The target is a dehydrogenase from Enterocloster clostridioformis, or possibly one domain of it: MVDFYKDYVAKMFSIEGRTAIVTGATGALGGAIAVAYAMCGAKVVLTGRNKEKLEVLAGEIRDAGGEALPYAADPSVEEQVKGLVAFAAKQYGGLDILAVSHGYNKPQNILDQSVEDWRC

The starting design is a 93-residue minibinder: SSDDLRLAAASLRLNSAAKDEGAATFVFRSADSIKAARLYQLIVKEFKNVYVVALRSDLEGLSDEEIEEIEDEFREIFPDKDVDFVYLEDDDS

The binder meets the target along three stretches. Its first helix lies against target Leu29, Ile33, Tyr37 and their neighbors. Its first strand pairs, backbone to backbone, with the target strand around Leu98 and Val100. Its second helix reaches target Pro75, Val81, Val85 and His102.

All structures and outcomes here come from a structural model, so they are plausible predictions that no experiment has checked. Each candidate is made from, and compared with, the best design so far, called the template. Edited positions always belong to the binder.

What happens when Leu59 goes to Ile and Glu60 to Asp? The modelled interaction is essentially unchanged, and the template stays. These loop residues only graze target Ile110 and Leu111, and their replacements make no lasting contact. Conservative edits at the fringe probably have little to gain or lose.

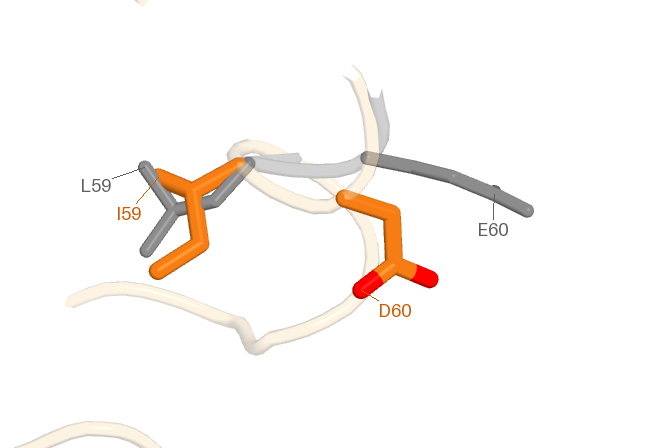
Leu59 to Ile and Glu60 to Asp, with the old binder laid onto the new pose; old side chains are gray, new ones orange and target residues blue, though none is near enough to appear here. In every panel, a dashed line is a polar contact in that particular model; the text counts only contacts that most of the models share.

How does a candidate with Leu12 to Phe and Lys35 to Met fare? It is a poorer predicted binder and is set aside. Leu12, in the first helix, nestles among target Phe13, Ile15, Tyr37 and Cys40, and the aromatic replacement keeps all but Phe13. Met35 loses the lysine's faint contact with target Asp117 and Cys120. A rigid ring may fit less well at 12, but either edit could be responsible.

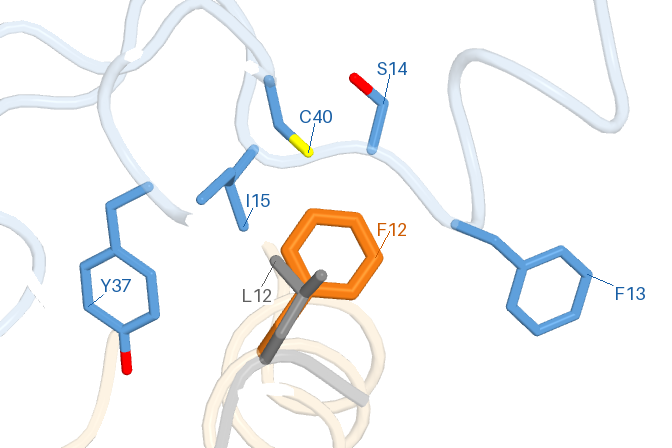
Leu12 to Phe beside target Phe13, Ile15, Tyr37 and Cys40.

What about Ser30 to Leu, Ala36 to Thr and Leu42 to Met? The calculation has no real preference, so the template stands. Met42, in the second helix, covers target Glu78, Val81 and Lys82 just as leucine does. Thr36 only skims target Val100 and His102, and Leu30 gives up a marginal loop contact. One flexible nonpolar side chain seems able to replace another at 42.

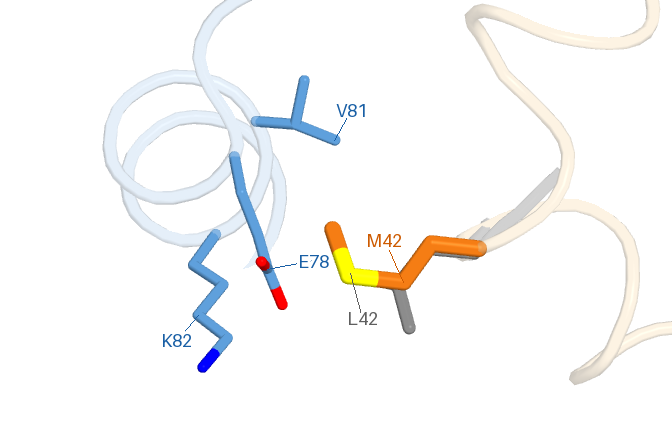
Leu42 to Met beside target Glu78, Val81 and Lys82.

What follows from Val27 to Ile together with Asp32 to Glu? The modelled interaction gets stronger, and this candidate becomes the template. Ile27 keeps the strand's backbone hydrogen bonding to target Val100 and its contact with target Leu29, and now reaches target Ser101 too. Glu32 touches target His102 more lightly than aspartate does. Isoleucine, still branched and suited to a strand but one carbon larger, is the likelier source of the gain, though it is not tested alone.

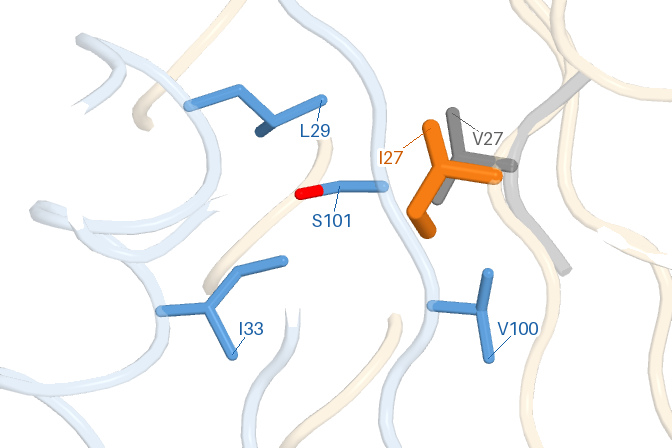
Val27 to Ile among target Leu29, Ile33, Val100 and Ser101.

Do Arg13 to Ala and Ala36 to Leu make a difference? Predicted binding is about level, and neither edit is kept. Ala13 loses the arginine's contact with target Phe13, while Leu36 spreads from target His102 onto Val100 and Ser101. The loss and gain may cancel, or both may matter little.

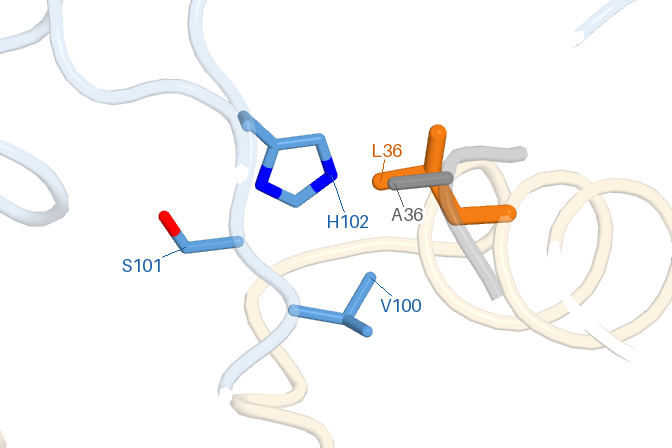
Ala36 to Leu beside target Val100, Ser101 and His102.

Where do Phe26 to Asp and Arg29 to Glu lead? This candidate is strongly disfavored by the calculation, which cannot place it reliably on the target. In the template, Phe26 rests against target Val100 and the loop residue Arg29 against target Tyr104. Putting a small acid on the pairing strand removes nonpolar surface and probably buries a charge, although the charge reversal at 29 may also contribute.

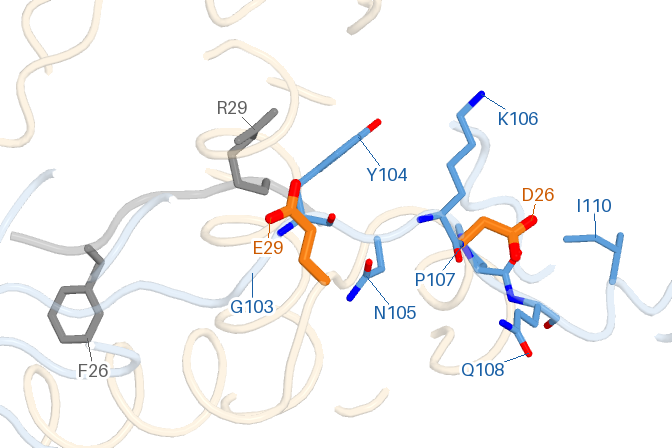
Phe26 to Asp and Arg29 to Glu, laid onto the template's pose near target Tyr104 and its neighbors from Gly103 to Ile110.

What is the effect of Ile27 to Arg and Phe47 to His? The result is a far poorer predicted binder, with no dependable placement. Ile27 lies against target Leu29, and Phe47, in a loop, covers target Leu95 through Leu98. Both edits bring polar groups to largely nonpolar surfaces, where giving up water is likely to be costly.

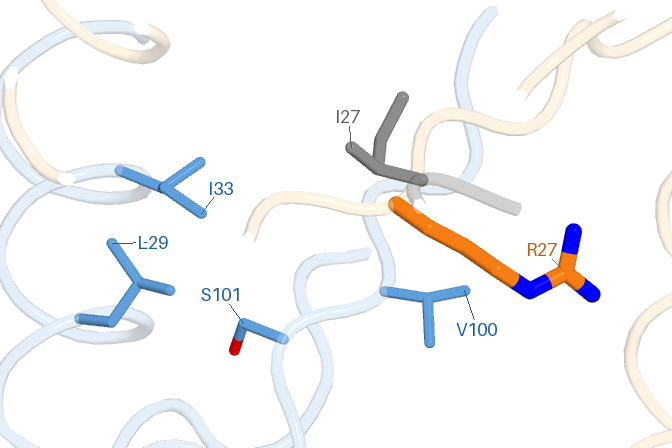
Ile27 to Arg near target Leu29, Ile33, Val100 and Ser101.

And if Glu32 goes to Asp while Phe47 goes to Asp? The candidate is expected to be a much weaker binder, and its position is uncertain. Asp32 merely restores the starting residue, which sits comfortably by target His102 in that design. Suspicion therefore falls on Asp47, which puts a charge where a ring covered target Leu95, Ile97 and Leu98.

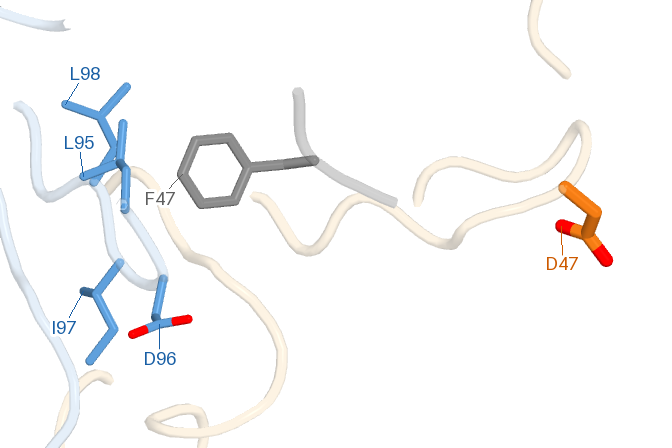
Phe47 to Asp, laid onto the template's pose beside target Leu95, Asp96, Ile97 and Leu98.

How does the model respond to Ala8 to Trp and Leu42 to Ile? It strongly disfavors the pair and finds no trustworthy arrangement. Ala8 lets the first helix sit close to target Ala32 and Ile33, a space that tryptophan probably overfills. Replacing Leu42, which touches target Lys82, looks milder, though isoleucine suits a helix less well.

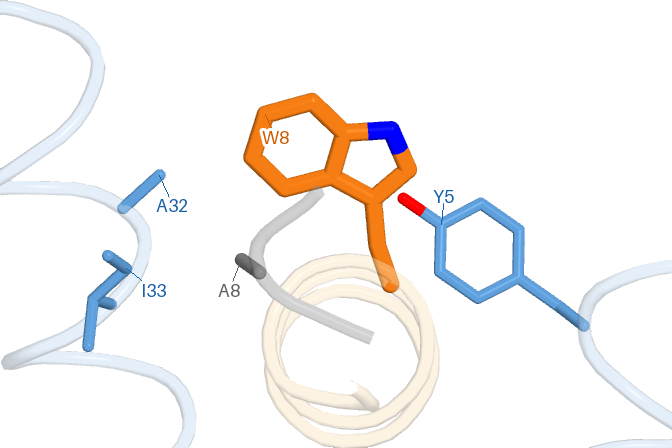
Ala8 to Trp, laid onto the template's pose near target Tyr5, Ala32 and Ile33.

What comes of Ala24 to Pro, Ala31 to Thr and Ile43 to Tyr? The modelled interaction gets far weaker, leaving the binding geometry unresolved. Ala24 lies in the pairing strand against target Leu98, and proline there could distort the backbone. Tyrosine may also crowd the space Ile43 fills among target Val81, Val85 and Leu98. Ala31 only brushes target Trp118, making it the least likely cause.

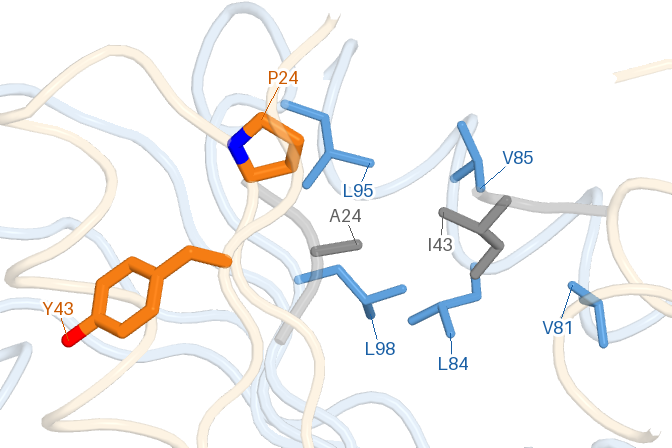
Ala24 to Pro and Ile43 to Tyr, laid onto the template's pose near target Val81, Val85, Leu95 and Leu98.

How do Tyr40 to Arg and Ile43 to Leu play out? They give a much poorer predicted binder, which sits differently on the target. Tyr40 spans target Thr23, Pro75 and Val100, whereas arginine finds no stable partner. Leu43 keeps target Val81 and Leu98 but trades Val85 for Ile21, and binder Ala36 and Leu39 lose their contacts. Removing the ring plausibly unseats the second helix.

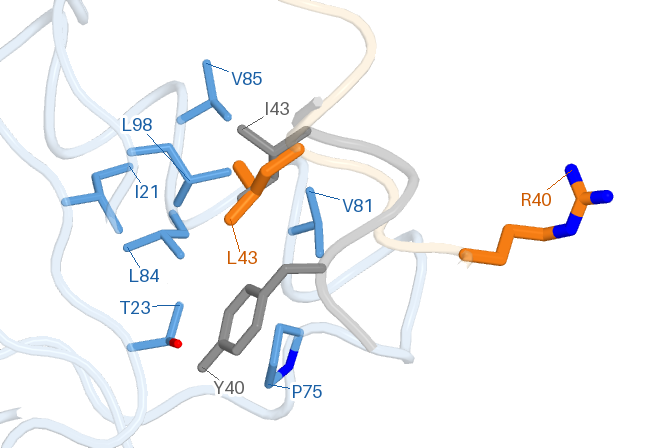
Tyr40 to Arg and Ile43 to Leu among target Ile21, Thr23, Pro75, Val81, Val85 and Leu98.

What does the calculation make of Gly22 to Pro, Phe47 to Gln and Glu66 to Asp? The candidate is heavily disfavored, and no convincing complex emerges. Gly22 lightly touches target Asp96 just before the pairing strand, where proline would restrict the backbone. Gln47 is another polar replacement over target Leu95 through Leu98. Either could do the damage, while Glu66 has no regular target contact to lose.

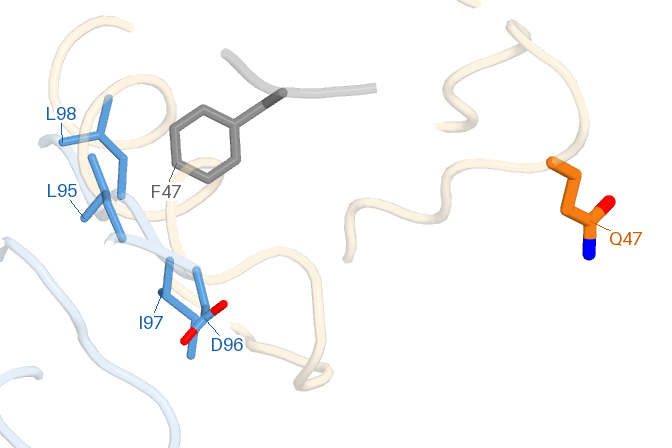
Phe47 to Gln, laid onto the template's pose beside target Leu95, Asp96, Ile97 and Leu98.

What happens with Thr25 to Val and Ala36 to Glu? This candidate is expected to be a stronger binder and takes over as the template. Val25 keeps the backbone hydrogen bonds to target Leu98 and Val100, with a methyl in place of threonine's hydroxyl. Glu36 still touches target His102, and binder Glu32 now leans more firmly on it. A less polar strand or acids beside the histidine could help, but the contacts change too little to decide.

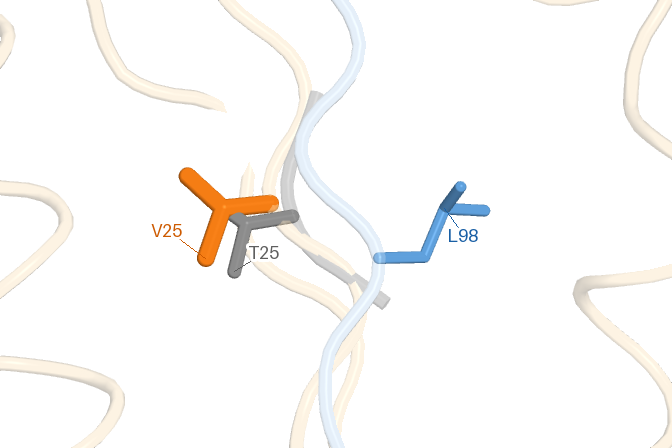
Thr25 to Val beside target Leu98.

What do Ile34 to Val and Leu39 to Glu bring? The modelled interaction gets weaker, so both are dropped. Position 34 has no persistent target contact before or after, and Glu39 meets target Pro75 and Ser76 as leucine does. The contacts leave the decline unexplained, though a negative charge may suit that spot poorly.

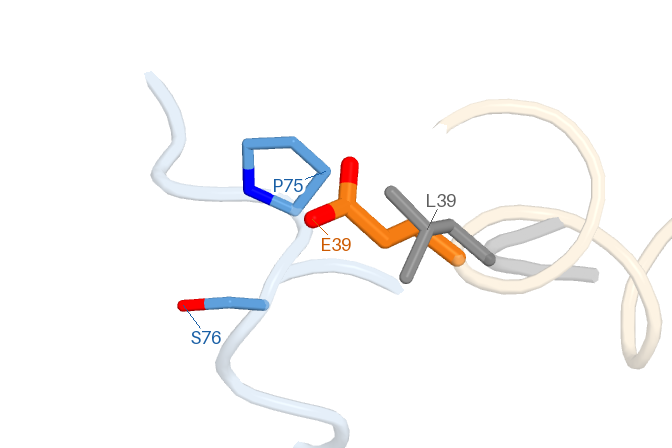
Leu39 to Glu beside target Pro75 and Ser76.

How does Leu12 to Phe fare alongside Glu32 to Ile? The pair is strongly disfavored by the calculation, and the binder shifts. Phe12 keeps target Ile15, Tyr37 and Cys40 and adds Phe13, but binder Ser11 loses contact with target Tyr37. Ile32 leaves target His102 and only grazes Gly103. Both candidates with Phe12 do worse, which casts doubt on the ring without isolating it.

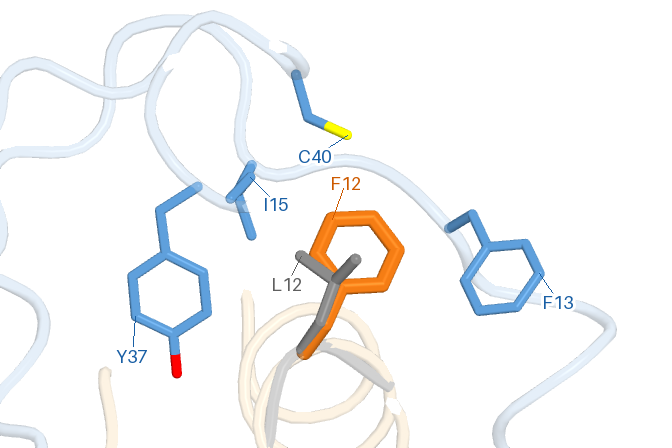
Leu12 to Phe, with the old binder laid onto the new pose, beside target Phe13, Ile15, Tyr37 and Cys40.

What results from Asn15 to Ala, Lys19 to Ala and Phe47 to Leu? The candidate is a better predicted binder and becomes the template. Asn15 and Lys19 give up hydrogen bonds involving target Arg18, and Asn15 another to target Tyr37. In their place, Ala15 sits against target Tyr37 and Ile97, and Ala19 against target Arg18 and Ile97. Leu47 makes lighter contact than phenylalanine but stays nonpolar, and binder Tyr40 gains target Leu98. Small, helix-friendly side chains may allow a snugger fit, though no single edit can take the credit.

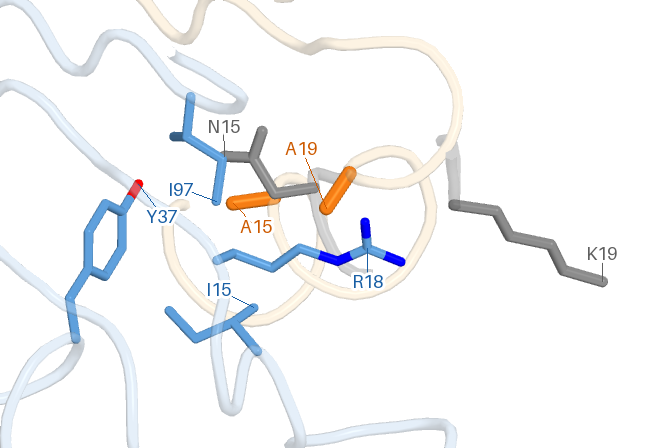
Asn15 to Ala and Lys19 to Ala beside target Ile15, Arg18, Tyr37 and Ile97.

Do Ala9 to Gly and Leu12 to Met change anything? Predicted binding holds roughly steady, and the template is retained. Position 9 just brushes target Trp118 either way. Met12 keeps target Tyr37 and Cys40, leaves Ile15, and reaches target Ala36 and Trp118. A flexible chain may adapt to this pocket more easily than a ring.

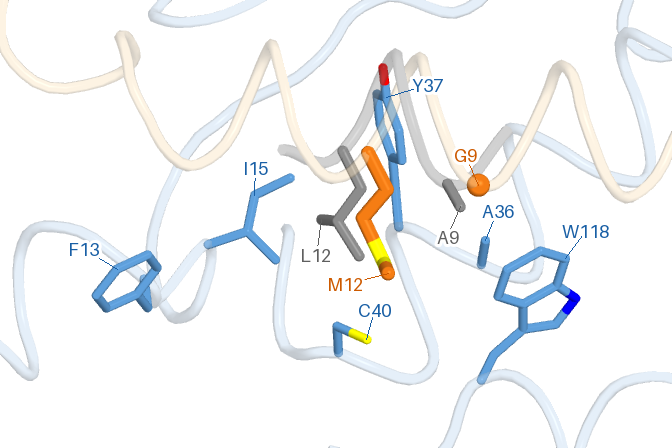
Ala9 to Gly and Leu12 to Met near target Ile15, Ala36, Tyr37, Cys40 and Trp118.

What about Leu39 to Lys with Ile43 to His? The calculation rates them about even with the template, which stays. Lys39 still lies along target Pro75 and Ser76, presumably using its hydrocarbon stem. His43 keeps target Val81 and Val85, loses Leu98, and gains Lys82 and a hydrogen bond to target Glu78. That bond may pay for bringing a polar group here.

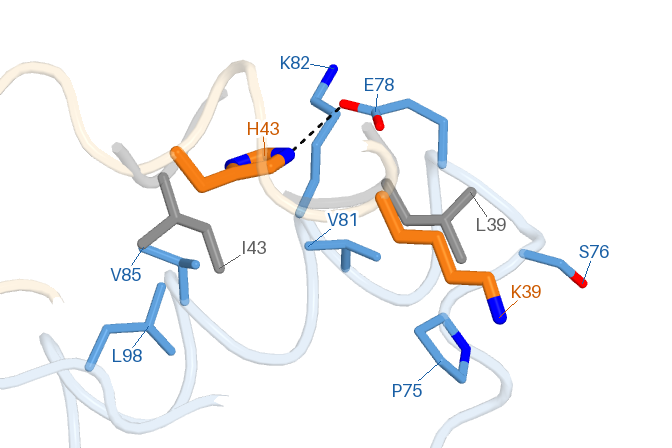
Leu39 to Lys and Ile43 to His beside target Pro75, Ser76, Glu78, Val81 and Val85.

Where do Ser1 to His, Ser11 to Trp and Leu39 to Phe leave the design? It is expected to be a far weaker binder, and the edits are discarded. Trp11 replaces a hydrogen bond to target Tyr37 with bulk against target Ile33 and Ala99, while binder Asp4, Ala8 and Leu12 each lose a contact. The large ring probably pries the first helix away. Phe39 keeps target Pro75 and Ser76, and His1 loses only faint contacts.

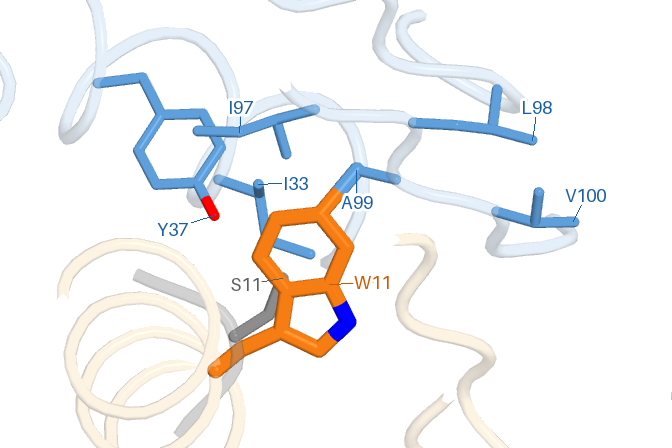
Ser11 to Trp among target Ile33, Tyr37 and Ile97 through Val100.

The best design overall carries Asn15 to Ala, Lys19 to Ala, Thr25 to Val, Val27 to Ile, Asp32 to Glu, Ala36 to Glu and Phe47 to Leu. It is a far better predicted binder than the start, with a confidently modelled interface that includes a salt bridge from binder Asp20 to target Arg18.

Its sequence is: SSDDLRLAAASLRLASAAADEGAAVFIFRSAESIKEARLYQLIVKELKNVYVVALRSDLEGLSDEEIEEIEDEFREIFPDKDVDFVYLEDDDS

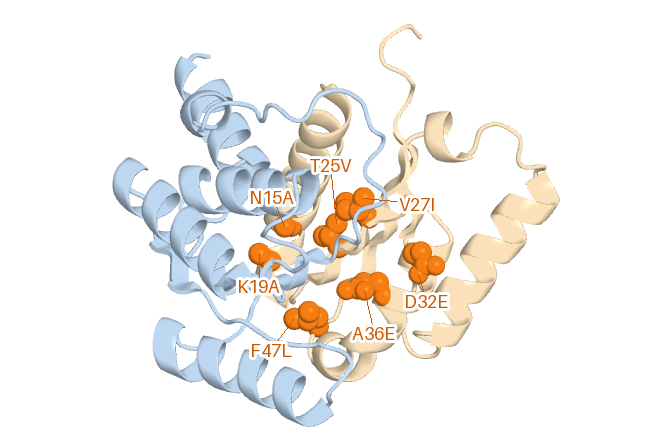
The whole final complex, with the target pale blue, the binder pale orange and side chains that differ from the start as orange spheres.

For this target, the predictions favor a nonpolar binder strand at positions 23 to 27, paired with target Asp96, Leu98 and Val100 and carrying Val25, Phe26 and Ile27. On the first helix, they favor small residues at 8, 11, 15 and 19, with Ser11 hydrogen bonding to target Tyr37, and leucine or methionine at 12. On the second helix, they favor Tyr40 over target Pro75 and Val100, Ile43 against target Val81 and Val85, and glutamates at 32 and 36 beside target His102. Position 47 does best when nonpolar. There appears to be room for Lys39, Met42 and His43.

The predictions argue against charges at 26, 27 and 40, polar residues at 47, proline in or just before the strand, and large rings at 8, 11 and 12. Because the edits come in groups, each of these single-position preferences remains an inference.